The surface our binder covers has two sides. One is built largely from loops that expose methionine, threonine and isoleucine side chains, with an arginine and a histidine nearby. The other is a helical face of leucines and alanines with charged residues toward its ends. This target is PTS sugar transporter subunit IIA from a Deltaproteobacteria bacterium.

Target sequence: MEICKELDTDRIFLNVPLTDKDAVLRFAAEAFAAGGIVADADKLYEGMVEREETMSTGIGKGLAIPHSASPDTKYPAVLVIRLAEPLDYDAIDGVPVGVVVALVAPEHDPDLHLQMLAHLARLCQHSDFMKTVQSSEDPERLLEKIRRIEEQIVFP

Starting minibinder, 88 residues: MDKDKFFEKVEKKLLKLIKKGKYNRLNIHIVLLLFREKYYLVEEEEEEDEDLLENFDEILKEYFKEFGIDYDEFEDILDEVYEELENQ

Backbone model:
């Protein structure tokens, strides 16, 4: 299972000027809807907010992985947001979040949701991931570099 | 059951294991995010599908192992929290 197969250059957003966690979740949900991945941006946003309220998706080292299930999609999708300025995301290590990798998964396939979320977390923990996203100048080169990192990750 | 109170108590108990140097804090957070999706699966299914839940649990156990968290020890912590909430 590969995260990069569910990521498209149209879902890579660089230098986005957002000011708080709520704006990030709204942006991600609306971007998935604008890309035709889900039909109902408000419902996706509500699912991401609900999850964020029970436990922050700020997984440390400046990264967040907001996620939700949706009845609107048959396939998972991923998007990447590099923020213009890091913001307070209530991450577990107290570090402001500068990179957001959002996931939507099909509601009818909870096993796939779990697998995608675990793989995404592993990708984001890779030592090259954060600096790769922060240094990239365009989405196509960024996607290629992320793919090379993902090829290094081995799951049992 | 009050999800906020439940997850708060689970996290508190797991943090004691971090202080003992047994587990990585970031990995504990990740496995809790994975485990939390089980609660949303149960909420969305008004009728239980036992085969679906069993398969989900097996996948979850594999990822706990990948992130270095002993699933049996995690389950013991869950049982302790359930008992504490029932006695309040």
């Amino acid at each position: 299972m590969e995260i990069c197969k569910e990521l498209d250059t149209d879902r890579i957003f660089l230098n986005v000027p957002l000011t708080d966690k709520d704006a990030v979740l709204r942006f991600a949900a609306e971007a998935f809807a604008a890309g035709g991945i889900v039909a109902d941006a408000d419902k996706l946003y509500e699912g991401m907010v609900e999850r964020e309220e029970t436990m922050s998706t700020g997984i440390g080292k400046g990264l967040a992985i907001p996620h939700s299930a949706s009845p609107d999609t048959k396939y998972p999708a991923v998007l990447v947001i590099r923020l213009a300025e890091p913001l307070d995301y209530d991450a577990i290590d107290g570090v402001p979040v500068g990179v957001v990798v959002a996931l939507v998964a099909p509601e009818h396939d909870p096993d796939l949701h779990l697998q995608m979320l675990a793989h995404l977390a592993r990708l984001c923990q890779h030592s090259d991931f954060m600096k790769t996203v922060q240094s990239s100048e365009d989405p196509e080169r960024l996607l290629e570099k992320i793919r090379r990192i993902e090829e290094q990750i081995v799951f049992p | 059951m009050d999800k906020d109170k439940f997850f708060e108590k689970v996290e508190k108990k797991l943090l004691k294991l971090i202080k003992k140097g047994k587990y990585n804090r970031l990995n504990i957070h990740i496995v809790l995010l994975l485990f939390r999706e089980k609660y949303y699966l149960v909420e969305e299914e008004e009728e239980e599908d036992e085969d679906l839940l069993e398969n989900f649990d097996e996948i979850l156990k594999e990822y706990f192992k990948e992130f270095g968290i002993d699933y049996d020890e995690f389950e013991d912590i869950l049982d302790e929290v359930y008992e504490e909430l029932e006695n309040q």

Every structure and outcome here is a computed view of the interface, not a laboratory measurement.

The binder's second helix runs across target M55, R51 and H67, while its third follows the target helix from P110 to R122. A script chooses the swaps, and each design is built on the current lead and compared with it. Swaps carry forward only if the prediction improves.

## Positions 33, 41 and 67

Does L33→W + L41→M + F67→Y weaken or strengthen predicted binding? It weakens it. Binder W33 keeps the leucine's contacts with target M55 and T57 and adds S56, I59 and H67. Binder M41 trades target P110 for H113 and L114, and binder Y67 only grazes target R122, where phenylalanine rested. Extra contacts at one position evidently guarantee little.

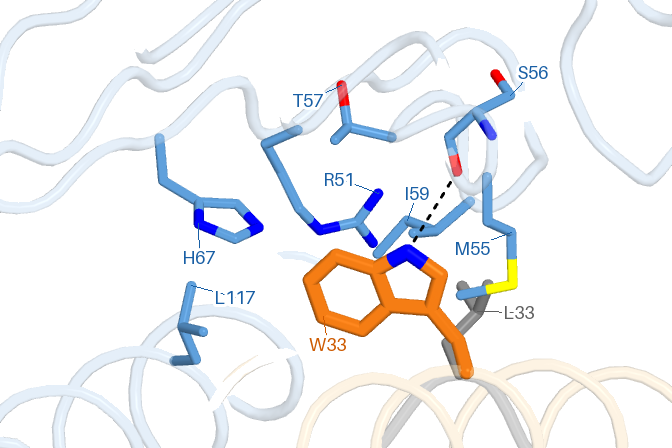
L33→W near target M55, T57, I59 and H67, with the old binder laid onto the new pose, the old side chain gray, the new one orange and target residues blue. Dashes in these pictures mark polar contacts in a single prediction; the text follows the consensus of the predictions, so the two can differ.

## Position 59

Does I59→R leave the target more firmly bound in the model? No, about as firmly, so isoleucine stays. The arginine keeps contact with target L114, reaches Q115 and turns packing against D111 into a salt bridge. Binder L34 and Y63 lose contacts, which may offset that pairing.

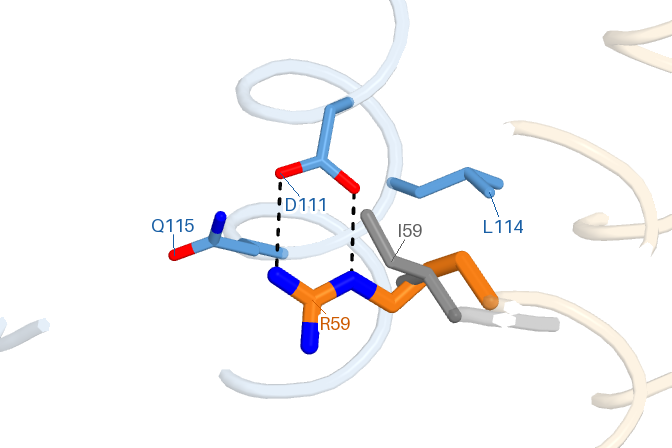
I59→R beside target D111, L114 and Q115.

## Positions 36, 40 and 56

Is R36→L + Y40→E + F56→Y bad news? Yes, predicted binding suffers greatly. Binder R36 lies against target M55 and hydrogen-bonds to T54, H67 and nearby backbone, whereas leucine only leans on R51 and T54. Binder E40 replaces aromatic packing with a salt bridge to target R51, and binder Y56 adds a hydrogen bond to the backbone of target P110. We cannot divide the blame among these swaps.

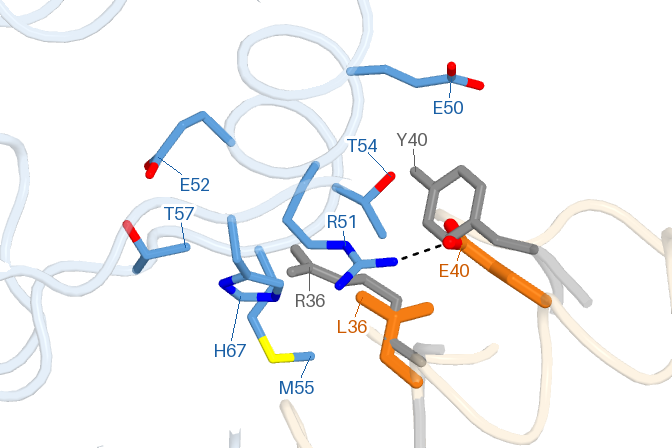
R36→L + Y40→E near target E50, R51, T54 and M55.

## Position 36

Is the R36→T design a weaker or stronger partner? Far weaker, the model predicts. Threonine manages a hydrogen bond to target R51 but no longer reaches M55, and binder H29 loses its hold on target M55 and S56. This swap stands alone, so position 36 matters, probably through the reach of its side chain.

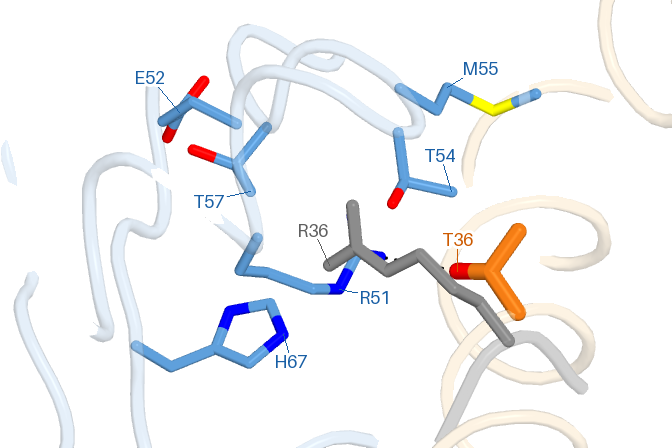
R36→T near target R51, T54, M55 and H67.

## Positions 36, 40 and 45

Is the binder predicted to bind better with R36→K + Y40→F + E45→Q? Yes, better, and this becomes the current lead. Binder K36 gives up arginine's hydrogen bonds but lies against target T54 and M55, and its charge no longer sits close to target R51. Binder F40 keeps target E50 and R51 and adds T54, while binder Q45 has no steady partner. Less repulsion with packing preserved is plausible, though no swap is isolated.

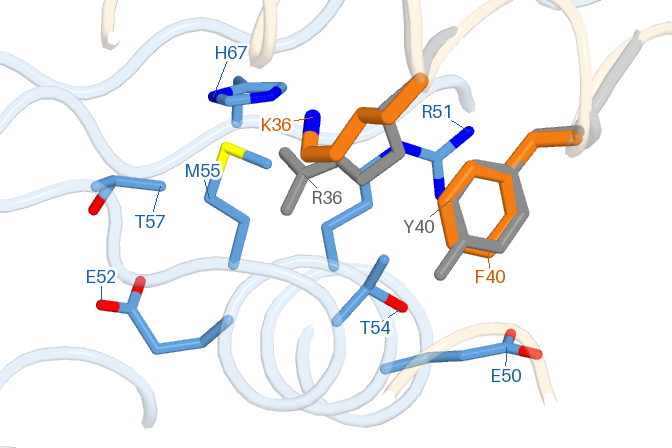
R36→K + Y40→F beside target E50, R51, T54 and M55.

## Positions 7, 30 and 67

Does F7→L + I30→N + F67→D help, or is it a liability? It is a large liability for predicted binding. Binder I30 and F67 together cover target I59, A121, R122 and Q125, which their polar replacements hardly reach. That patch seems to prefer hydrophobic cover. Binder position 7 loses only a glancing contact.

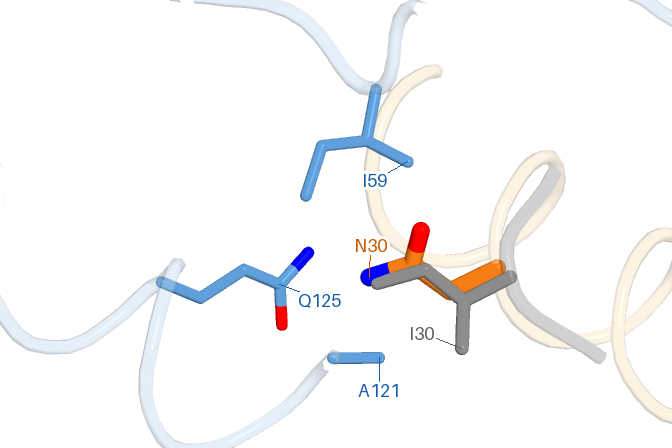
I30→N near target I59, A121 and Q125.

## Positions 3, 40 and 43

Does K3→S + F40→W + E43→R weaken or strengthen the modelled binding? It weakens it. Binder W40 still meets target E50 and R51 but loses T54, so the larger ring may fit less well. Binder positions 3 and 43 make no steady contact before or after, although their changes in charge could contribute.

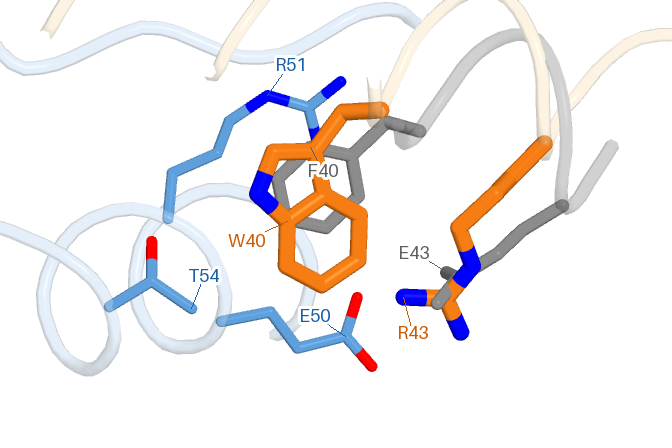
F40→W + E43→R with target E50, R51 and T54.

## Positions 7, 27 and 43

Should we expect a firmer hold from F7→Y + N27→L + E43→D? No, the predicted hold is less firm. Leucine cannot make the hydrogen bond that binder N27 offers target Q125, and binder I30 slips off target A121. Either loss may matter. Binder Y7 only brushes the target, and D43 stays clear.

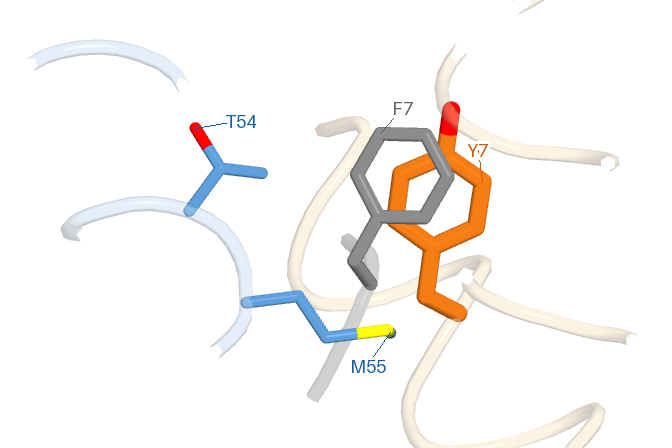
F7→Y near target T54 and M55.

## Positions 41, 44 and 60

Does L41→M + E44→P + L60→R spell trouble? Yes, predicted binding falls sharply. In the current lead, these positions touch target P110, E107 and L114 respectively. The new complex is too uncertain for its contacts to explain anything. Proline can disrupt a helix, and arginine may suit a leucine patch poorly, but both ideas are conjecture.

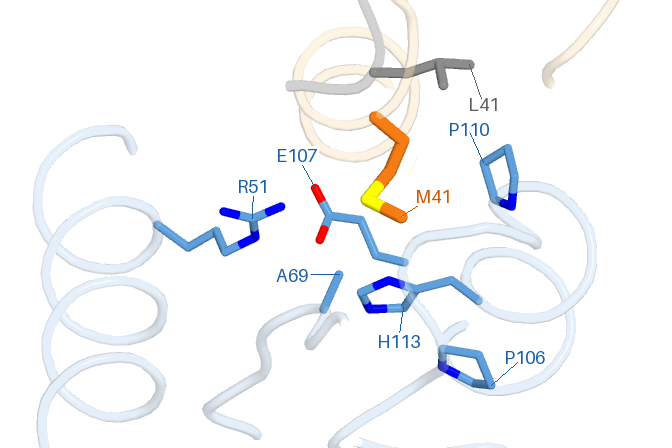
L41→M with target E107, P110 and H113.

## Positions 36, 37 and 56

Does K36→H + E37→H + F56→W make a weaker or stronger partner? A much weaker one, by prediction. The model cannot place this binder reliably, so we have only the old contacts. Binder E37 forms a salt bridge with target R51 and a hydrogen bond with H67, and a mostly neutral histidine is unlikely to replace both. Disturbed packing at binder positions 36 and 56 could matter too.

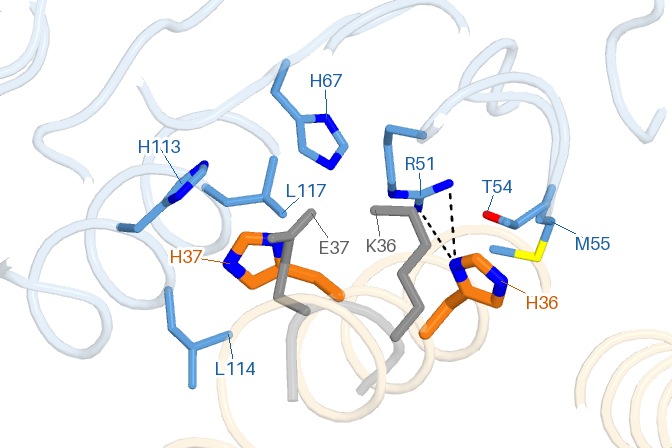
K36→H + E37→H with target R51, M55, H67 and H113.

## Positions 34, 40 and 52

Is modelled binding better with L34→A + F40→E + L52→F? No, far worse, and no dependable pose emerges. Alanine probably cannot fill the space binder L34 occupies against target L114, L117 and A118. Glutamate removes the ring beside target R51, and phenylalanine adds bulk where leucine met target P110. Any of these could be responsible.

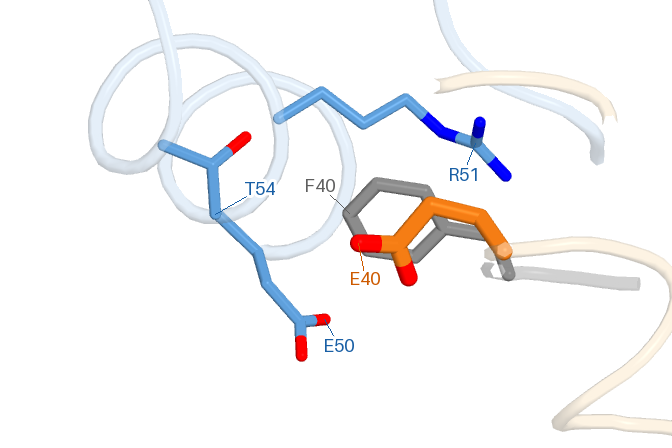
F40→E with target E50, R51 and T54.

## Positions 32, 60 and 67

Does L32→M + L60→A + F67→L improve predicted binding, or is it a liability? It is a liability. Binder M32 keeps the contact with target M55. However, binder A60 no longer reaches target L114, and binder L67 lets go of target A121, R122 and Q125. The smaller side chains appear to leave the target helix less well covered.

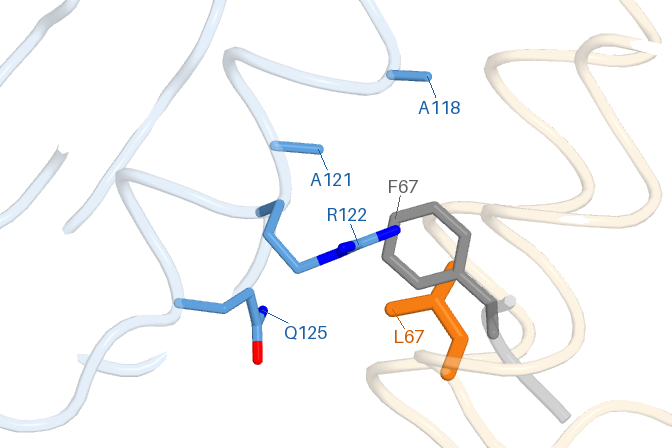
F67→L near target A121, R122 and Q125.

## Positions 55, 56 and 67

Does N55→R + F56→Y + F67→L weaken or strengthen computed binding? It weakens it greatly. Binder R55 gains a salt bridge with target D111, and binder Y56 adds packing there, but position 67 again loses its partners. Each replacement of binder F67 so far accompanies a decline, which suggests the ring matters, although other swaps always come with it.

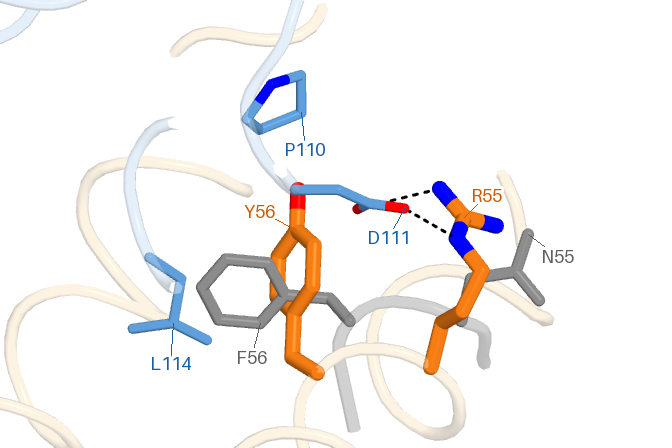
N55→R + F56→Y beside target P110, D111 and L114.

## Position 63

Does Y63→A leave the target more firmly bound in the prediction? Yes, more firmly, and it becomes the current lead. Binder Y63 touches target A118, H119 and P156 and hydrogen-bonds to H119, while alanine just skims A118. The contacts do not explain the gain. Perhaps the bulky ring keeps the helices from settling together.

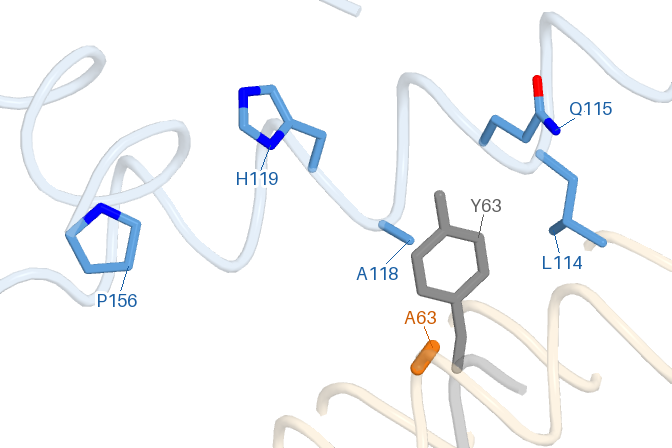
Y63→A near target A118, H119 and P156.

## Positions 3, 9 and 26

Is K3→I + K9→R + L26→I bad news? No, predicted binding rises, and all three swaps join the current lead. Binder positions 3 and 9 have no steady target contact either way, and binder I26 keeps target K61 but loses G60. Elsewhere, binder K38, L52 and E66 gain packing along the target helix, while K36 and F40 lose some of theirs. The benefit may be indirect, and no single swap can claim it.

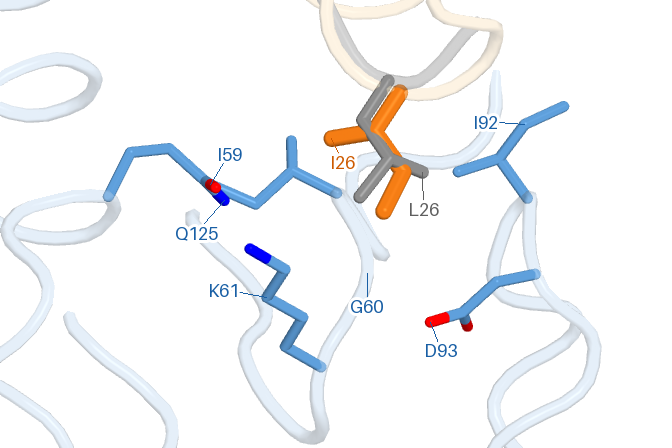
L26→I near target G60, K61 and I92.

## Position 55

Is the N55→S design a weaker or stronger partner? Apparently neither, in the model, so asparagine stays. Serine keeps the hydrogen bond to target D111 and drops the packing against it, which suggests that this packing contributes little.

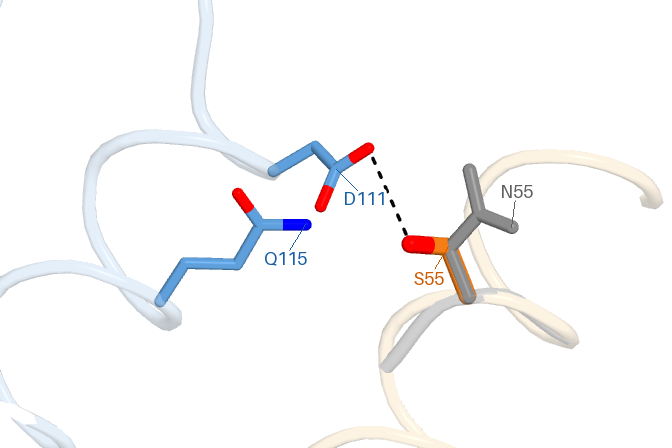
N55→S beside target D111 and Q115.

## Positions 33, 36 and 40

Is the binder expected to bind better with L33→A + K36→R + F40→L? No, far worse. Binder L33 rests on target M55 and I65, whereas alanine scarcely meets M55. Binder R36 lies against target T54 but loses lysine's backbone hydrogen bond there and its packing with M55. Binder L40 keeps only target R51. Thinner cover over target T54 and M55 is a likely cause.

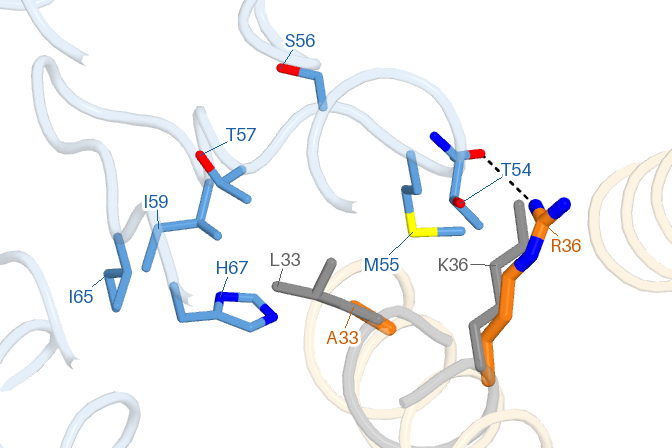
L33→A + K36→R near target T54, M55 and I65.

## What this surface asks for

The best design overall has this sequence: MDIDKFFERVEKKLLKLIKKGKYNRINIHIVLLLFKEKYFLVEEQEEEDEDLLENFDEILKEAFKEFGIDYDEFEDILDEVYEELENQ

It carries K3→I + K9→R + L26→I + R36→K + Y40→F + E45→Q + Y63→A. It is predicted to bind far better than the starting design, and its interface is modelled with confidence.

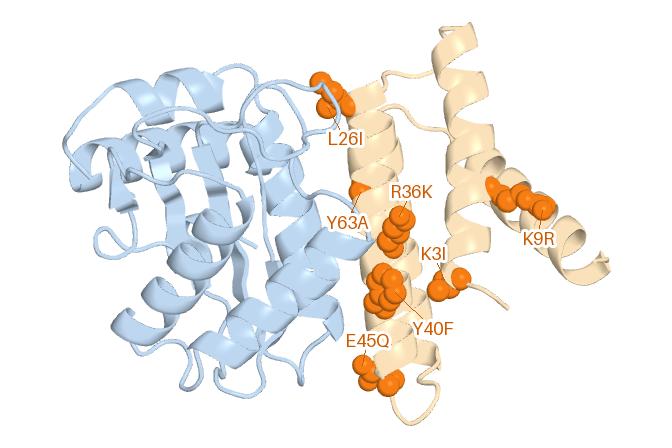
The whole final complex, with the target pale blue, the binder pale orange and side chains that differ from the start as orange spheres.

On the loop side, the predictions favor surrounding target M55 with binder H29, hydrophobic L32 and L33, and a long side chain at 36, with lysine the preferred choice alongside phenylalanine at 40. They also favor keeping an acid at binder position 37, where glutamate pairs with target R51 and hydrogen-bonds to H67 and H113.

Along the target helix, they favor hydrophobic cover from binder I30, L34, L41, F56, L60 and F67, with alanine rather than tyrosine at 63. Binder position 55 tolerates serine and position 59 tolerates arginine.

They disfavor shortening binder position 36 to threonine. Less certainly, because those swaps come in groups, they disfavor shrinking the hydrophobic anchors or making them polar, placing an acid at 40, and putting proline in the second helix. In these predictions, keeping target M55 and the helical face covered is a safer course than adding a salt bridge.